# Minibinder substitutions against a Vibrio DUF1874 domain-containing protein

The target is a DUF1874 domain-containing protein from Vibrio.

Target sequence: MLEHIMAVFLLNSPVLTTFGRYHYTGPLTVPEVKNKLNHGFVSAIGHESAAKFLTQLTGISIPYQRIAIEMAIGDEAVVFDLKTRLPQEDMMSLRLENVSFQFGLLVREDDGE

Starting binder sequence: QDYILEFRRASIEEARELAKKLIKEAKEKGIELEPYLYPDGDPYGSEPLEEDTPLEKGQNIVLYNKNDNIIDAIHVV

Computed backbone of the complex, before any changes:
């Protein structure tokens, strides 16, 4: 009997390379984010300033990694959902206290086809 | 928020029309969506998708609602 252990990811966007259906919910509180990340996760936070901010906010060591991910059905991702559309070169220069953000939860769904 | 996001694939030739279709369907439900283009799946450096914006393989078209939530996305192949 194979056991699937759900993976948890940390993303800075709900846009993924894996084709499929996702249930996106939120916002999550910081305690809820910590609970999701406490048992291990894969960071795909692609910007150092965001990773540094999230480390300070959560108290969890969050690495900067520009990687592609692949979510299996039932995998979850915490999404750092920065509520701005303006291009930025340096997240530290954004003064994150001046930028609206929320945390979301993205769950890979069965396609139901 | 609480919604289903479907991440689809479409060719360069079909992607713009698929985005227009999804926007029209959302508008029929009272939801205004704006199309943006993410370079290589990176949300930083995004720009509005205009009629004359060229598409390239590997880009993602994302559809934002008025609260800056991504409602749908299309990977250009």
């Amino acid at each position: 009997m194979l056991e699937h252990i759900m993976a948890v990811f940390l993303l800075n966007s709900p846009v993924l390379t894996t084709f499929g259906r996702y249930h996106y919910t939120g916002p999550l509180t910081v305690p809820e984010v910590k609970n999701k990340l406490n048992h291990g996760f894969v960071s795909a936070i692609g910007h150092e300033s965001a990773a540094k901010f999230l480390t300070q906010l959560t108290g969890i060591s969050i690495p900067y990694q520009r990687i592609a991910i692949e979510m299996a059905i039932g995998d979850e991702a915490v999404v750092f959902d920065l509520k701005t559309r303006l291009p930025q070169e340096d997240m530290m220069s954004l003064r994150l206290e001046n930028v609206s953000f929320q945390f979301g939860l993205l769950v890979r769904e069965d396609d139901g086809e | 928020q609480d919604y289903i996001l479907e991440f689809r694939r479409a060719s360069i030739e079909e992607a713009r029309e698929l985005a227009k279709k999804l926007i029209k369907e959302a508008k029929e439900k009272g939801i205004e969506l704006e199309p943006y283009l993410y370079p290589d799946g990176d949300p930083y450096g995004s720009e509005p998708l205009e009629e004359d914006t060229p598409l390239e393989k590997g880009q993602n078209i994302v559809l934002y609602n008025k609260n800056d939530n991504i409602i749908d996305a299309i990977h250009v192949v």

All structures and binding effects described here are computed, and none is measured.

## Aspartate 2 to serine

Changing the binder's aspartate 2 to serine gives a much poorer predicted binder. Asp2, in the binder's first strand, hydrogen-bonds to target His23 and rests against Thr25. Serine is shorter and uncharged, so it may not sustain that bond, though the variant's placement is too uncertain to tell. The starting sequence remains the working design.

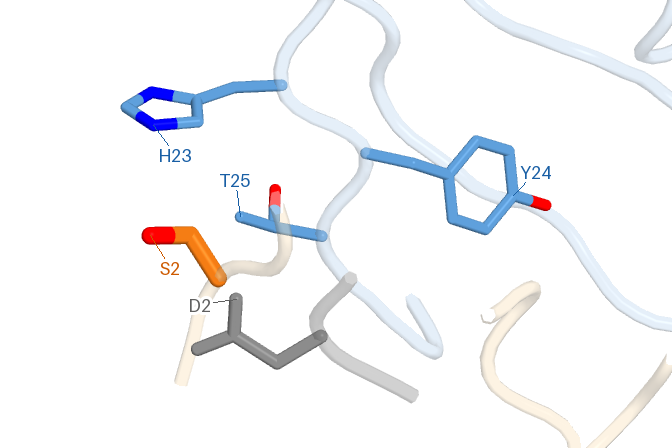
Aspartate 2 to serine beside target His23 and Thr25, with the old side chain gray, the new one orange and target residues blue. Here and below, any dashes link polar atoms that lie close in one sampled model; the discussion ignores those that don't recur across predictions.

## Leucine 5 to tryptophan

With leucine 5 changed to tryptophan, predicted binding is sharply reduced. Leu5 pairs its backbone with target Tyr22 and sets its side chain against Pro14. No reliable complex emerges, perhaps because the large indole ring cannot fit while the strands stay paired. Leu5 stays.

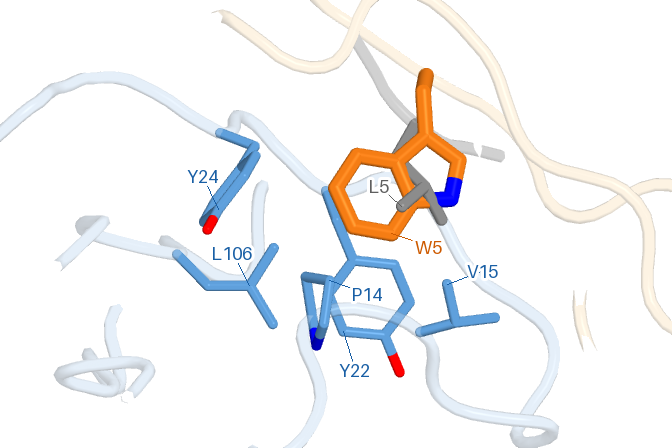
Leucine 5 to tryptophan near target Pro14, Tyr22 and Tyr24.

## Glutamine 1 to asparagine, arginine 9 to leucine, tyrosine 44 to phenylalanine

Together, these substitutions are computed to be highly unfavorable. Gln1 lies along target Tyr24 to Gly26, Arg9 leans on target Phe19, and the loop residue Tyr44 meets target His47, Leu82 and Met91. Each replacement removes some reach or polar character, but without a dependable model none can be singled out. All are dropped.

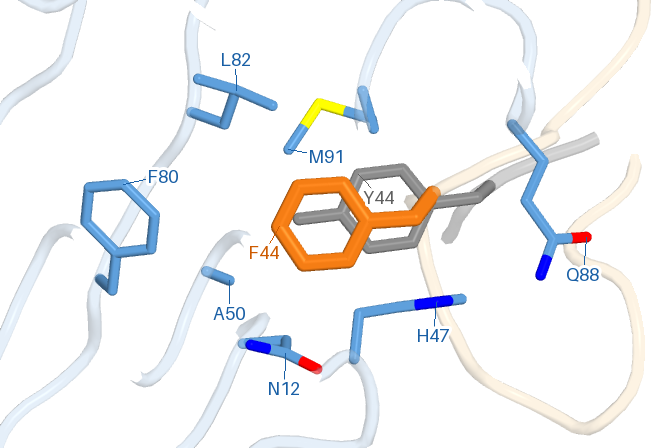
Tyrosine 44 to phenylalanine among target His47, Leu82 and Met91.

## Tyrosine 3 to leucine, proline 43 to glutamate, tyrosine 64 to tryptophan

This variant is predicted to impair binding greatly, and the binder shifts on the target. Tyr3 meets target Tyr24 through both backbone and side chain, whereas Leu3 makes a backbone hydrogen bond to His23. Position 43 leaves target Ser13 for a salt bridge with Arg85, and position 64 leaves Arg85 for Tyr24 and Asp81.

The binder's Gln1 also loses its hold on target Tyr24 to Gly26. The new contacts apparently do not make up for disturbing this end of the strand, and the working design is unchanged.

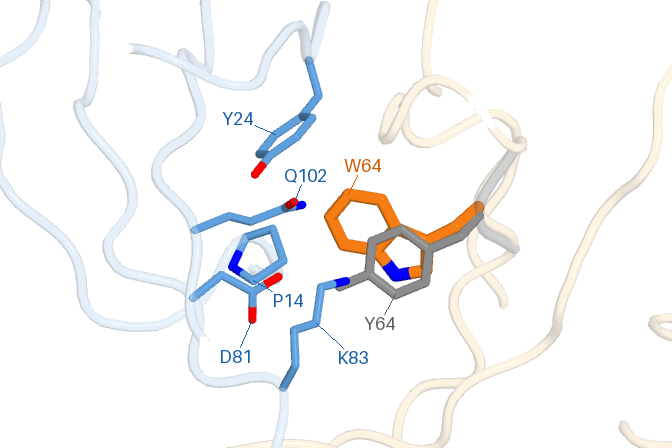
Tyrosine 64 to tryptophan near target Tyr24 and Asp81, with the old binder laid onto the new pose.

## Isoleucine 4 to methionine, leucine 5 to histidine, isoleucine 70 to leucine

Predicted binding falls steeply with this combination. Ile4 lies against target Arg21 and His23, Leu5 against Pro14, and Ile70 against Pro14 and Val15. A polar histidine may suit the nonpolar site poorly, and methionine favors a strand less than isoleucine does. The variant cannot be placed reliably, so these remain guesses, and it is set aside.

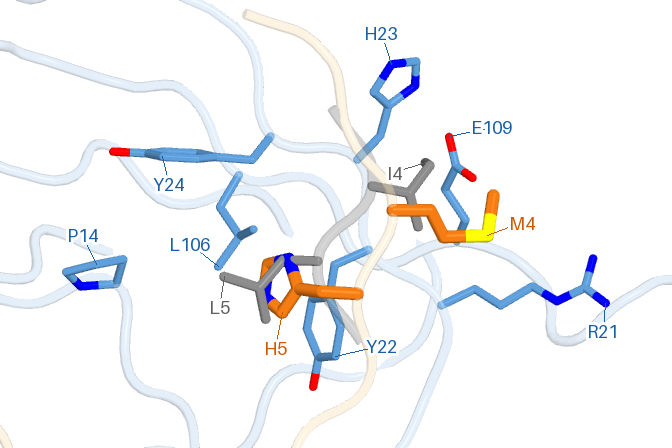
Leucine 5 to histidine and isoleucine 4 to methionine near target Pro14, Arg21 and His23.

## Tyrosine 44 to leucine

Leucine in place of tyrosine 44 makes a far poorer predicted binder, with no settled position on the target. The tyrosine ring spans target His47, Leu82 and Met91. Leucine is hydrophobic too, so the site probably needs more than that, perhaps the ring's length or its hydroxyl. Tyr44 is retained.

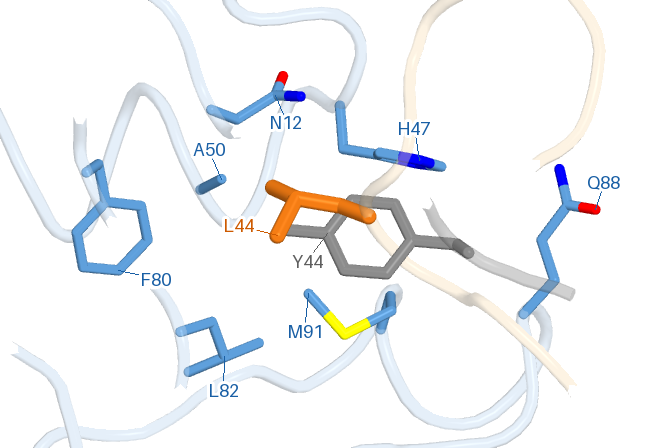
Tyrosine 44 to leucine beside target His47, Leu82 and Met91.

## Isoleucine 4 to asparagine, tyrosine 36 to methionine, aspartate 42 to glutamate

This set is computed to be strongly unfavorable. In the working design, Ile4 contacts target Arg21 and His23, Tyr36 supports target Arg85, and Asp42 forms a salt bridge with target Arg66. Asparagine is a weak strand former and methionine offers arginine no ring to lie on, while glutamate preserves the charge. The uncertain model cannot separate their effects, and none is kept.

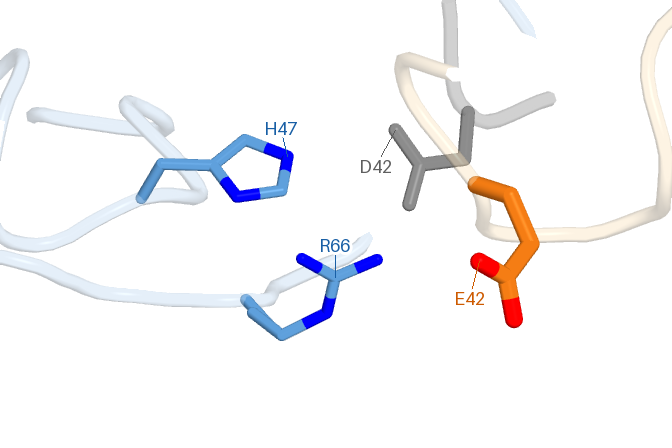
Aspartate 42 to glutamate near target His47 and Arg66, with the variant laid onto the earlier design's pose.

## Glycine 45 to alanine

Changing glycine 45 to alanine is predicted to impair binding, though less severely than the preceding substitutions. Gly45 only grazes target Pro87, while Ala45 rests against Gln88. Elsewhere, binder Glu34 and Asn65 lose their bonds to target Arg85, and Asp42 loses its salt bridge with Arg66. Even a methyl group seems enough to change how this loop sits, so glycine stays.

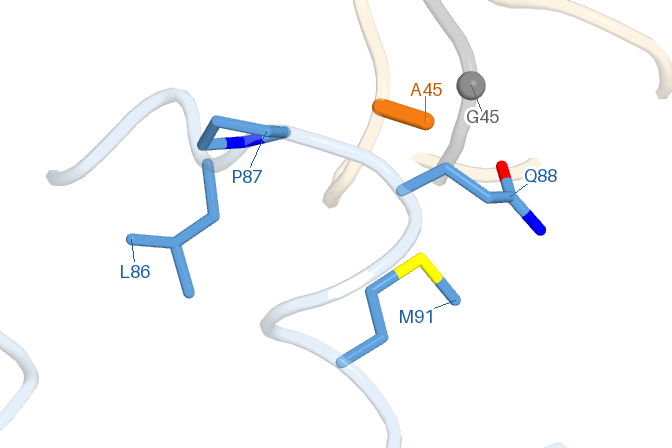
Alanine replacing glycine 45 next to target Pro87 and Gln88.

## Tyrosine 3 to leucine

On its own, tyrosine 3 to leucine greatly reduces predicted binding and leaves the arrangement of the complex unresolved. Leucine can make the same backbone hydrogen bonds, which suggests that the Tyr3 side chain, lying against target Tyr24, helps hold the strands together. This substitution could also account for much of the loss in the earlier variant containing it. Tyr3 remains.

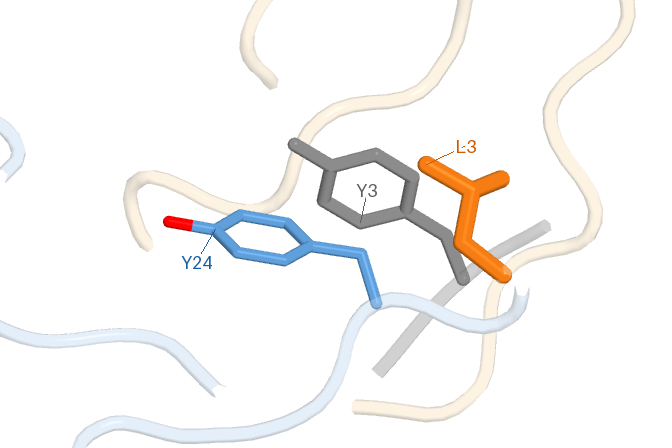
Tyrosine 3 to leucine against target Tyr24.

## Glutamate 6 to glutamine, aspartate 42 to isoleucine, alanine 73 to tryptophan

The resulting variant is a much poorer predicted binder. It removes the negative charges of Glu6, beside target Arg21, and Asp42, paired with target Arg66. It also puts a large ring where Ala73 just brushes target Val15. Either lost charge or crowding could be responsible, but there is no trustworthy pose to decide. The variant is discarded.

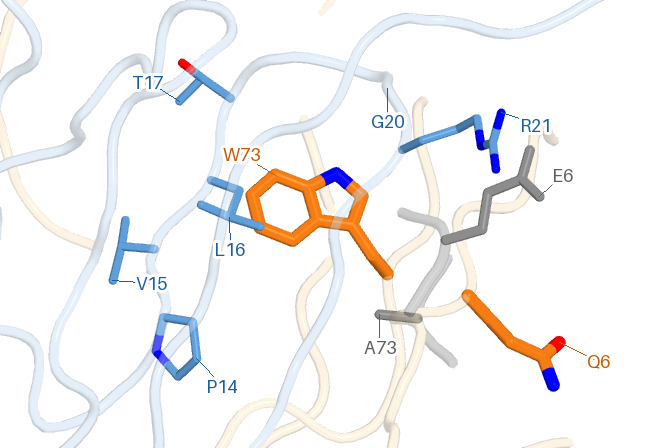
Alanine 73 to tryptophan and glutamate 6 to glutamine near target Pro14, Val15 and Arg21.

## Tyrosine 44 to asparagine

Asparagine at position 44 is computed to be very unfavorable, and the binder finds no convincing placement. Its short, polar side chain probably cannot cover target His47, Leu82 and Met91 as tyrosine does. With the leucine result, this suggests that neither a small polar group nor an aliphatic one can stand in for Tyr44, which stays.

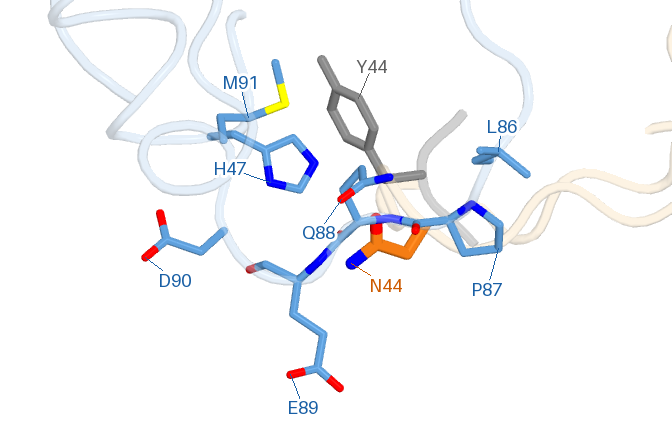
Tyrosine 44 to asparagine near target His47 and Met91, with the variant laid onto the earlier design's pose.

## Arginine 9 to phenylalanine

Predicted binding is heavily reduced when arginine 9 becomes phenylalanine. Arg9 rests on target Phe19, a contact that another aromatic ring might seem able to keep. Arginine's flexibility or its attraction to the ring face may matter, but the variant's model is too doubtful to explain the loss. Arg9 is kept.

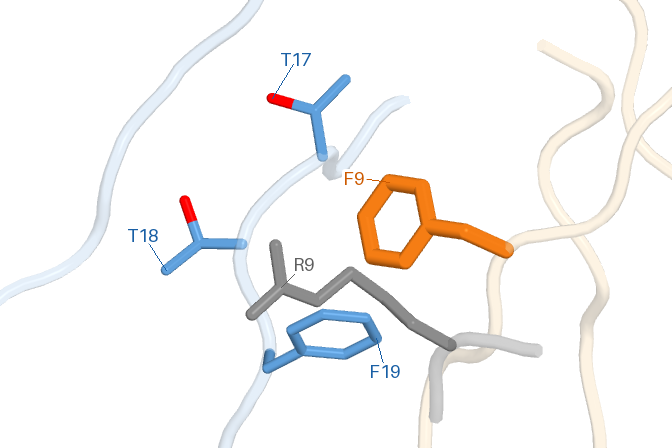
Arginine 9 to phenylalanine beside target Phe19.

## Alanine 73 to isoleucine

Changing alanine 73 to isoleucine is predicted to improve binding. Ala73, in the binder's fourth strand, scarcely reaches target Val15, whereas Ile73 fits against both Pro14 and Val15. A branched hydrophobic residue suits a strand and probably fills space that alanine leaves open.

Other contacts adjust: binder Pro43 meets target Asn12 and Glu6 hydrogen-bonds to the Glu113 backbone, while Gln1 slips off Tyr24 and Thr25. This variant becomes the working design.

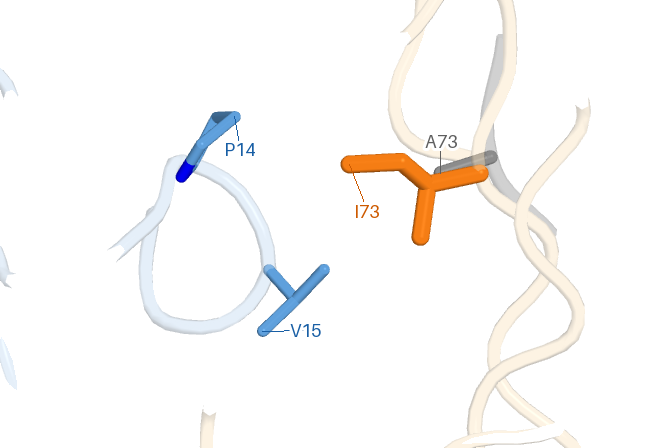
Alanine 73 to isoleucine against target Pro14 and Val15.

## Proline 43 to tyrosine

Tyrosine in place of proline 43 yields a far poorer predicted binder. Pro43 sits against target Asn12, but Tyr43 lies on Arg85 and Pro87. Binder Tyr38 gains a hydrogen bond to target Asp81, while Asp68 loses its backbone bond to Lys83. The earlier glutamate at 43 also ended up at Arg85, so proline may help hold the loop in position. It is retained.

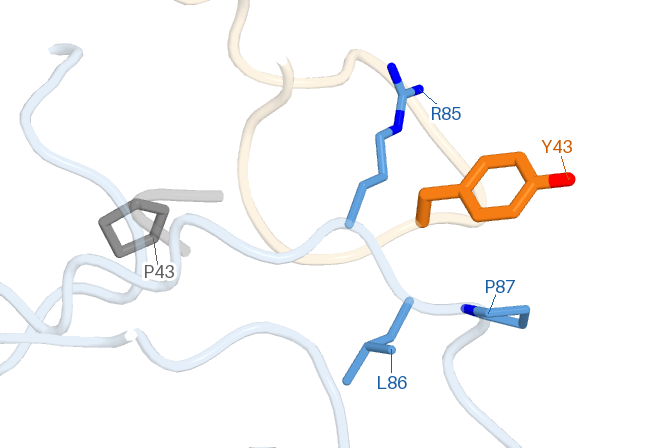
Proline 43 to tyrosine near target Arg85 and Pro87, with the old binder laid onto the new pose.

## Aspartate 2 to lysine

Lysine at position 2 is predicted to impair binding severely, leaving no dependable pose. Asp2 hydrogen-bonds to target His23 and touches Thr25, and lysine replaces its hydrogen-bond acceptor with a long, positive donor. Since serine also fares badly, the carboxylate itself probably matters. Asp2 stays.

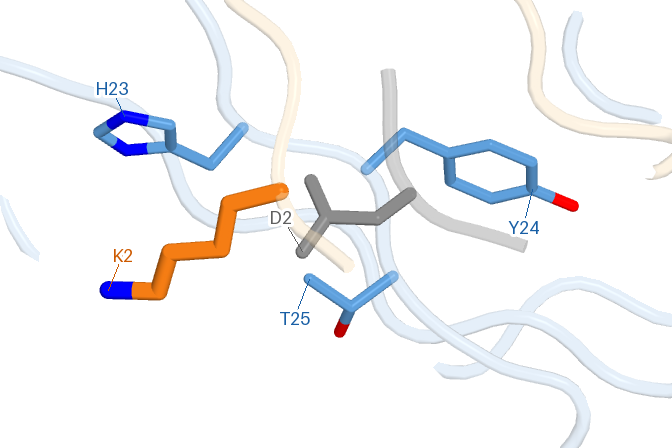
Aspartate 2 to lysine beside target His23 and Thr25.

## Tyrosine 3 to alanine, tyrosine 36 to lysine, tyrosine 44 to arginine

Predicted binding is greatly reduced in this variant. Ala3 loses the pairing with target Tyr24, and binder Gln1 and Asp2 lose their hydrogen bonds to Gly26 and His23. Lys36 has no steady partner where tyrosine supported target Arg85.

Arg44 keeps contact with target Met91 and hydrogen-bonds to Leu86 and Gln88, but it leaves Asn12, His47 and Leu82 and brings positive charge close to Arg85. Strand fraying and repulsion may both contribute. All three tyrosines remain in the working design.

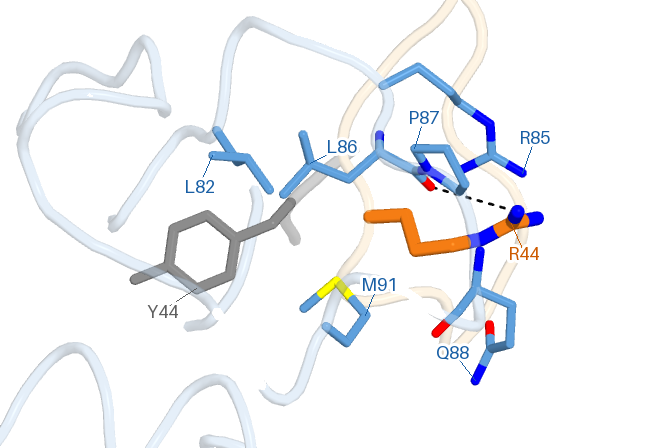
Tyrosine 44 to arginine near target Arg85, Leu86, Gln88 and Met91, with the old binder laid onto the new pose.

## Glutamine 1 to methionine, aspartate 42 to glutamate, serine 46 to alanine

This combination gives a better predicted binder. Gln1 contacts target Gly26 and hydrogen-bonds to Gln102. Met1 keeps the backbone bond to Gly26 and lays its nonpolar side chain across Tyr24, Thr25 and Gln102. Asp42 now only skims target His47 and Gln88, whereas the longer Glu42 hydrogen-bonds to His47. Ala46, like Ser46, makes little contact with the target.

The fuller contacts at positions 1 and 42 are plausible sources of the gain, though neither is isolated. Glu42 also appears in an earlier unfavorable variant, so it is no guarantee. All three substitutions enter the working design.

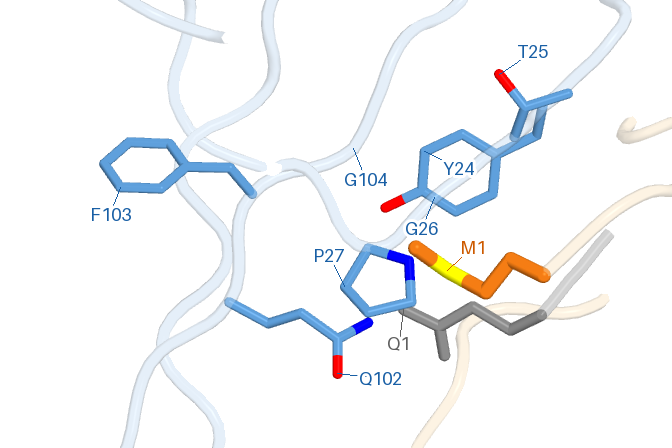
Glutamine 1 to methionine along target Tyr24, Thr25, Gly26 and Gln102.

## Tyrosine 3 to serine, glutamate 6 to tyrosine, phenylalanine 7 to methionine

These substitutions are computed to be highly unfavorable. Ser3 keeps the backbone bond to target Tyr24 but loses the side-chain contact. Tyr6 still touches target Arg21, without glutamate's complementary charge. Met7 stays paired with target Gly20 and touches Leu16 and Tyr22, but gives up the contacts Phe7 makes with Thr17 and Phe19.

Farther away, binder Tyr64 and Asp68 release target Arg85, and Asn69 releases Lys83. Backbone pairing alone appears insufficient, and the variant is not adopted.

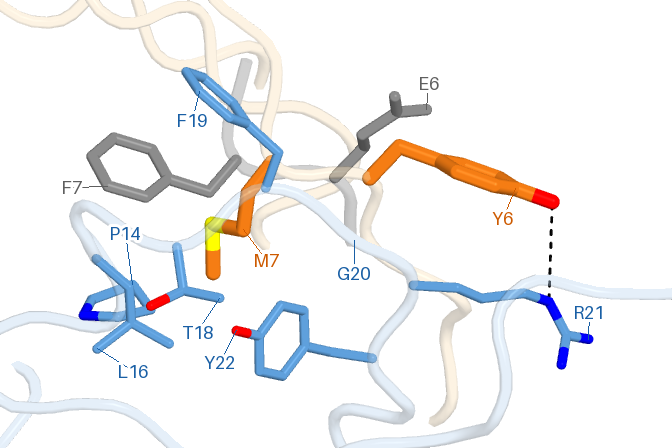
Phenylalanine 7 to methionine and glutamate 6 to tyrosine near target Leu16, Phe19, Arg21 and Tyr22.

## Leucine 5 to threonine, arginine 9 to leucine, tyrosine 38 to phenylalanine

The variant is a far poorer predicted binder and cannot be positioned with confidence. In the working design, Leu5 rests on target Tyr24, Arg9 on Phe19 and Tyr38 on Pro14. Threonine offers less nonpolar surface, leucine lacks arginine's reach and charge, and phenylalanine drops a hydroxyl. Their shares of the loss are unknown, and none is carried forward.

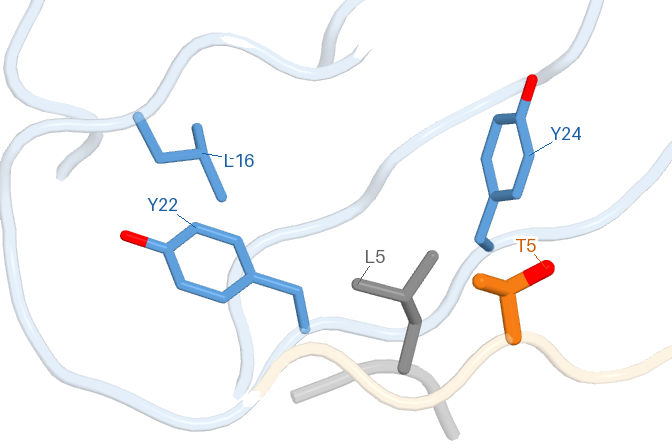
Leucine 5 to threonine near target Leu16, Tyr22 and Tyr24.

## The resulting design

The best design carries Met1, Glu42, Ala46 and Ile73. It is a far better predicted binder than the starting sequence, and its interface is modelled with confidence.

Final binder sequence: MDYILEFRRASIEEARELAKKLIKEAKEKGIELEPYLYPDGEPYGAEPLEEDTPLEKGQNIVLYNKNDNIIDIIHVV

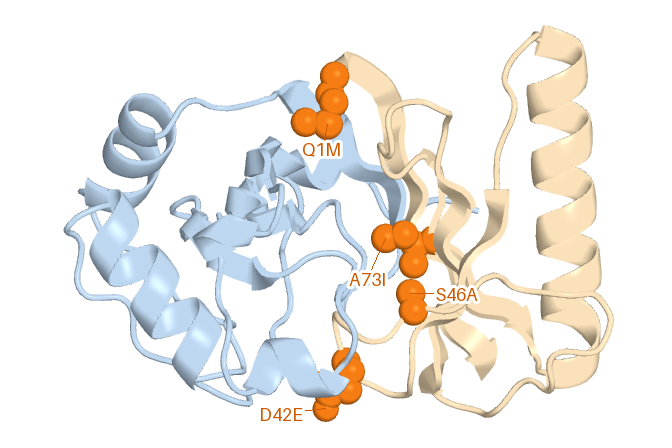
The whole final complex, with the target pale blue, the binder pale orange and side chains that differ from the start shown as orange spheres.

## What the target wants from a binder

The predictions favor a binder strand that pairs with target Gly20, Tyr22, Tyr24 and Gly26 and supports that pairing with side chains. Single substitutions argue for a carboxylate at binder position 2 facing target His23, tyrosine at 3 against Tyr24, a leucine-sized residue at 5, and arginine at 9 beside Phe19. Methionine at 1 and phenylalanine at 7 also fit, though their evidence comes from combined substitutions.

At target Pro14 and Val15, the predictions favor a branched hydrophobic residue at binder position 73. In the binder's loop they favor Pro43, Tyr44 against target His47 and Met91, and Gly45, whose backbone bonds to target Leu86 in the final model. Glu42 reaching target His47 is compatible with this arrangement. Target Arg85 is held by binder Tyr36, Tyr64 and Asp68, so aromatic and acidic neighbors appear to suit it.

The changes to avoid are extra bulk at binder positions 5 and 45, smaller replacements for Tyr3 or Tyr44, loss of Asp2, Arg9 or Pro43, and probably positive charge near target Arg85. Both predicted gains come from variants that extend existing light contacts while leaving the middle of the paired strand intact.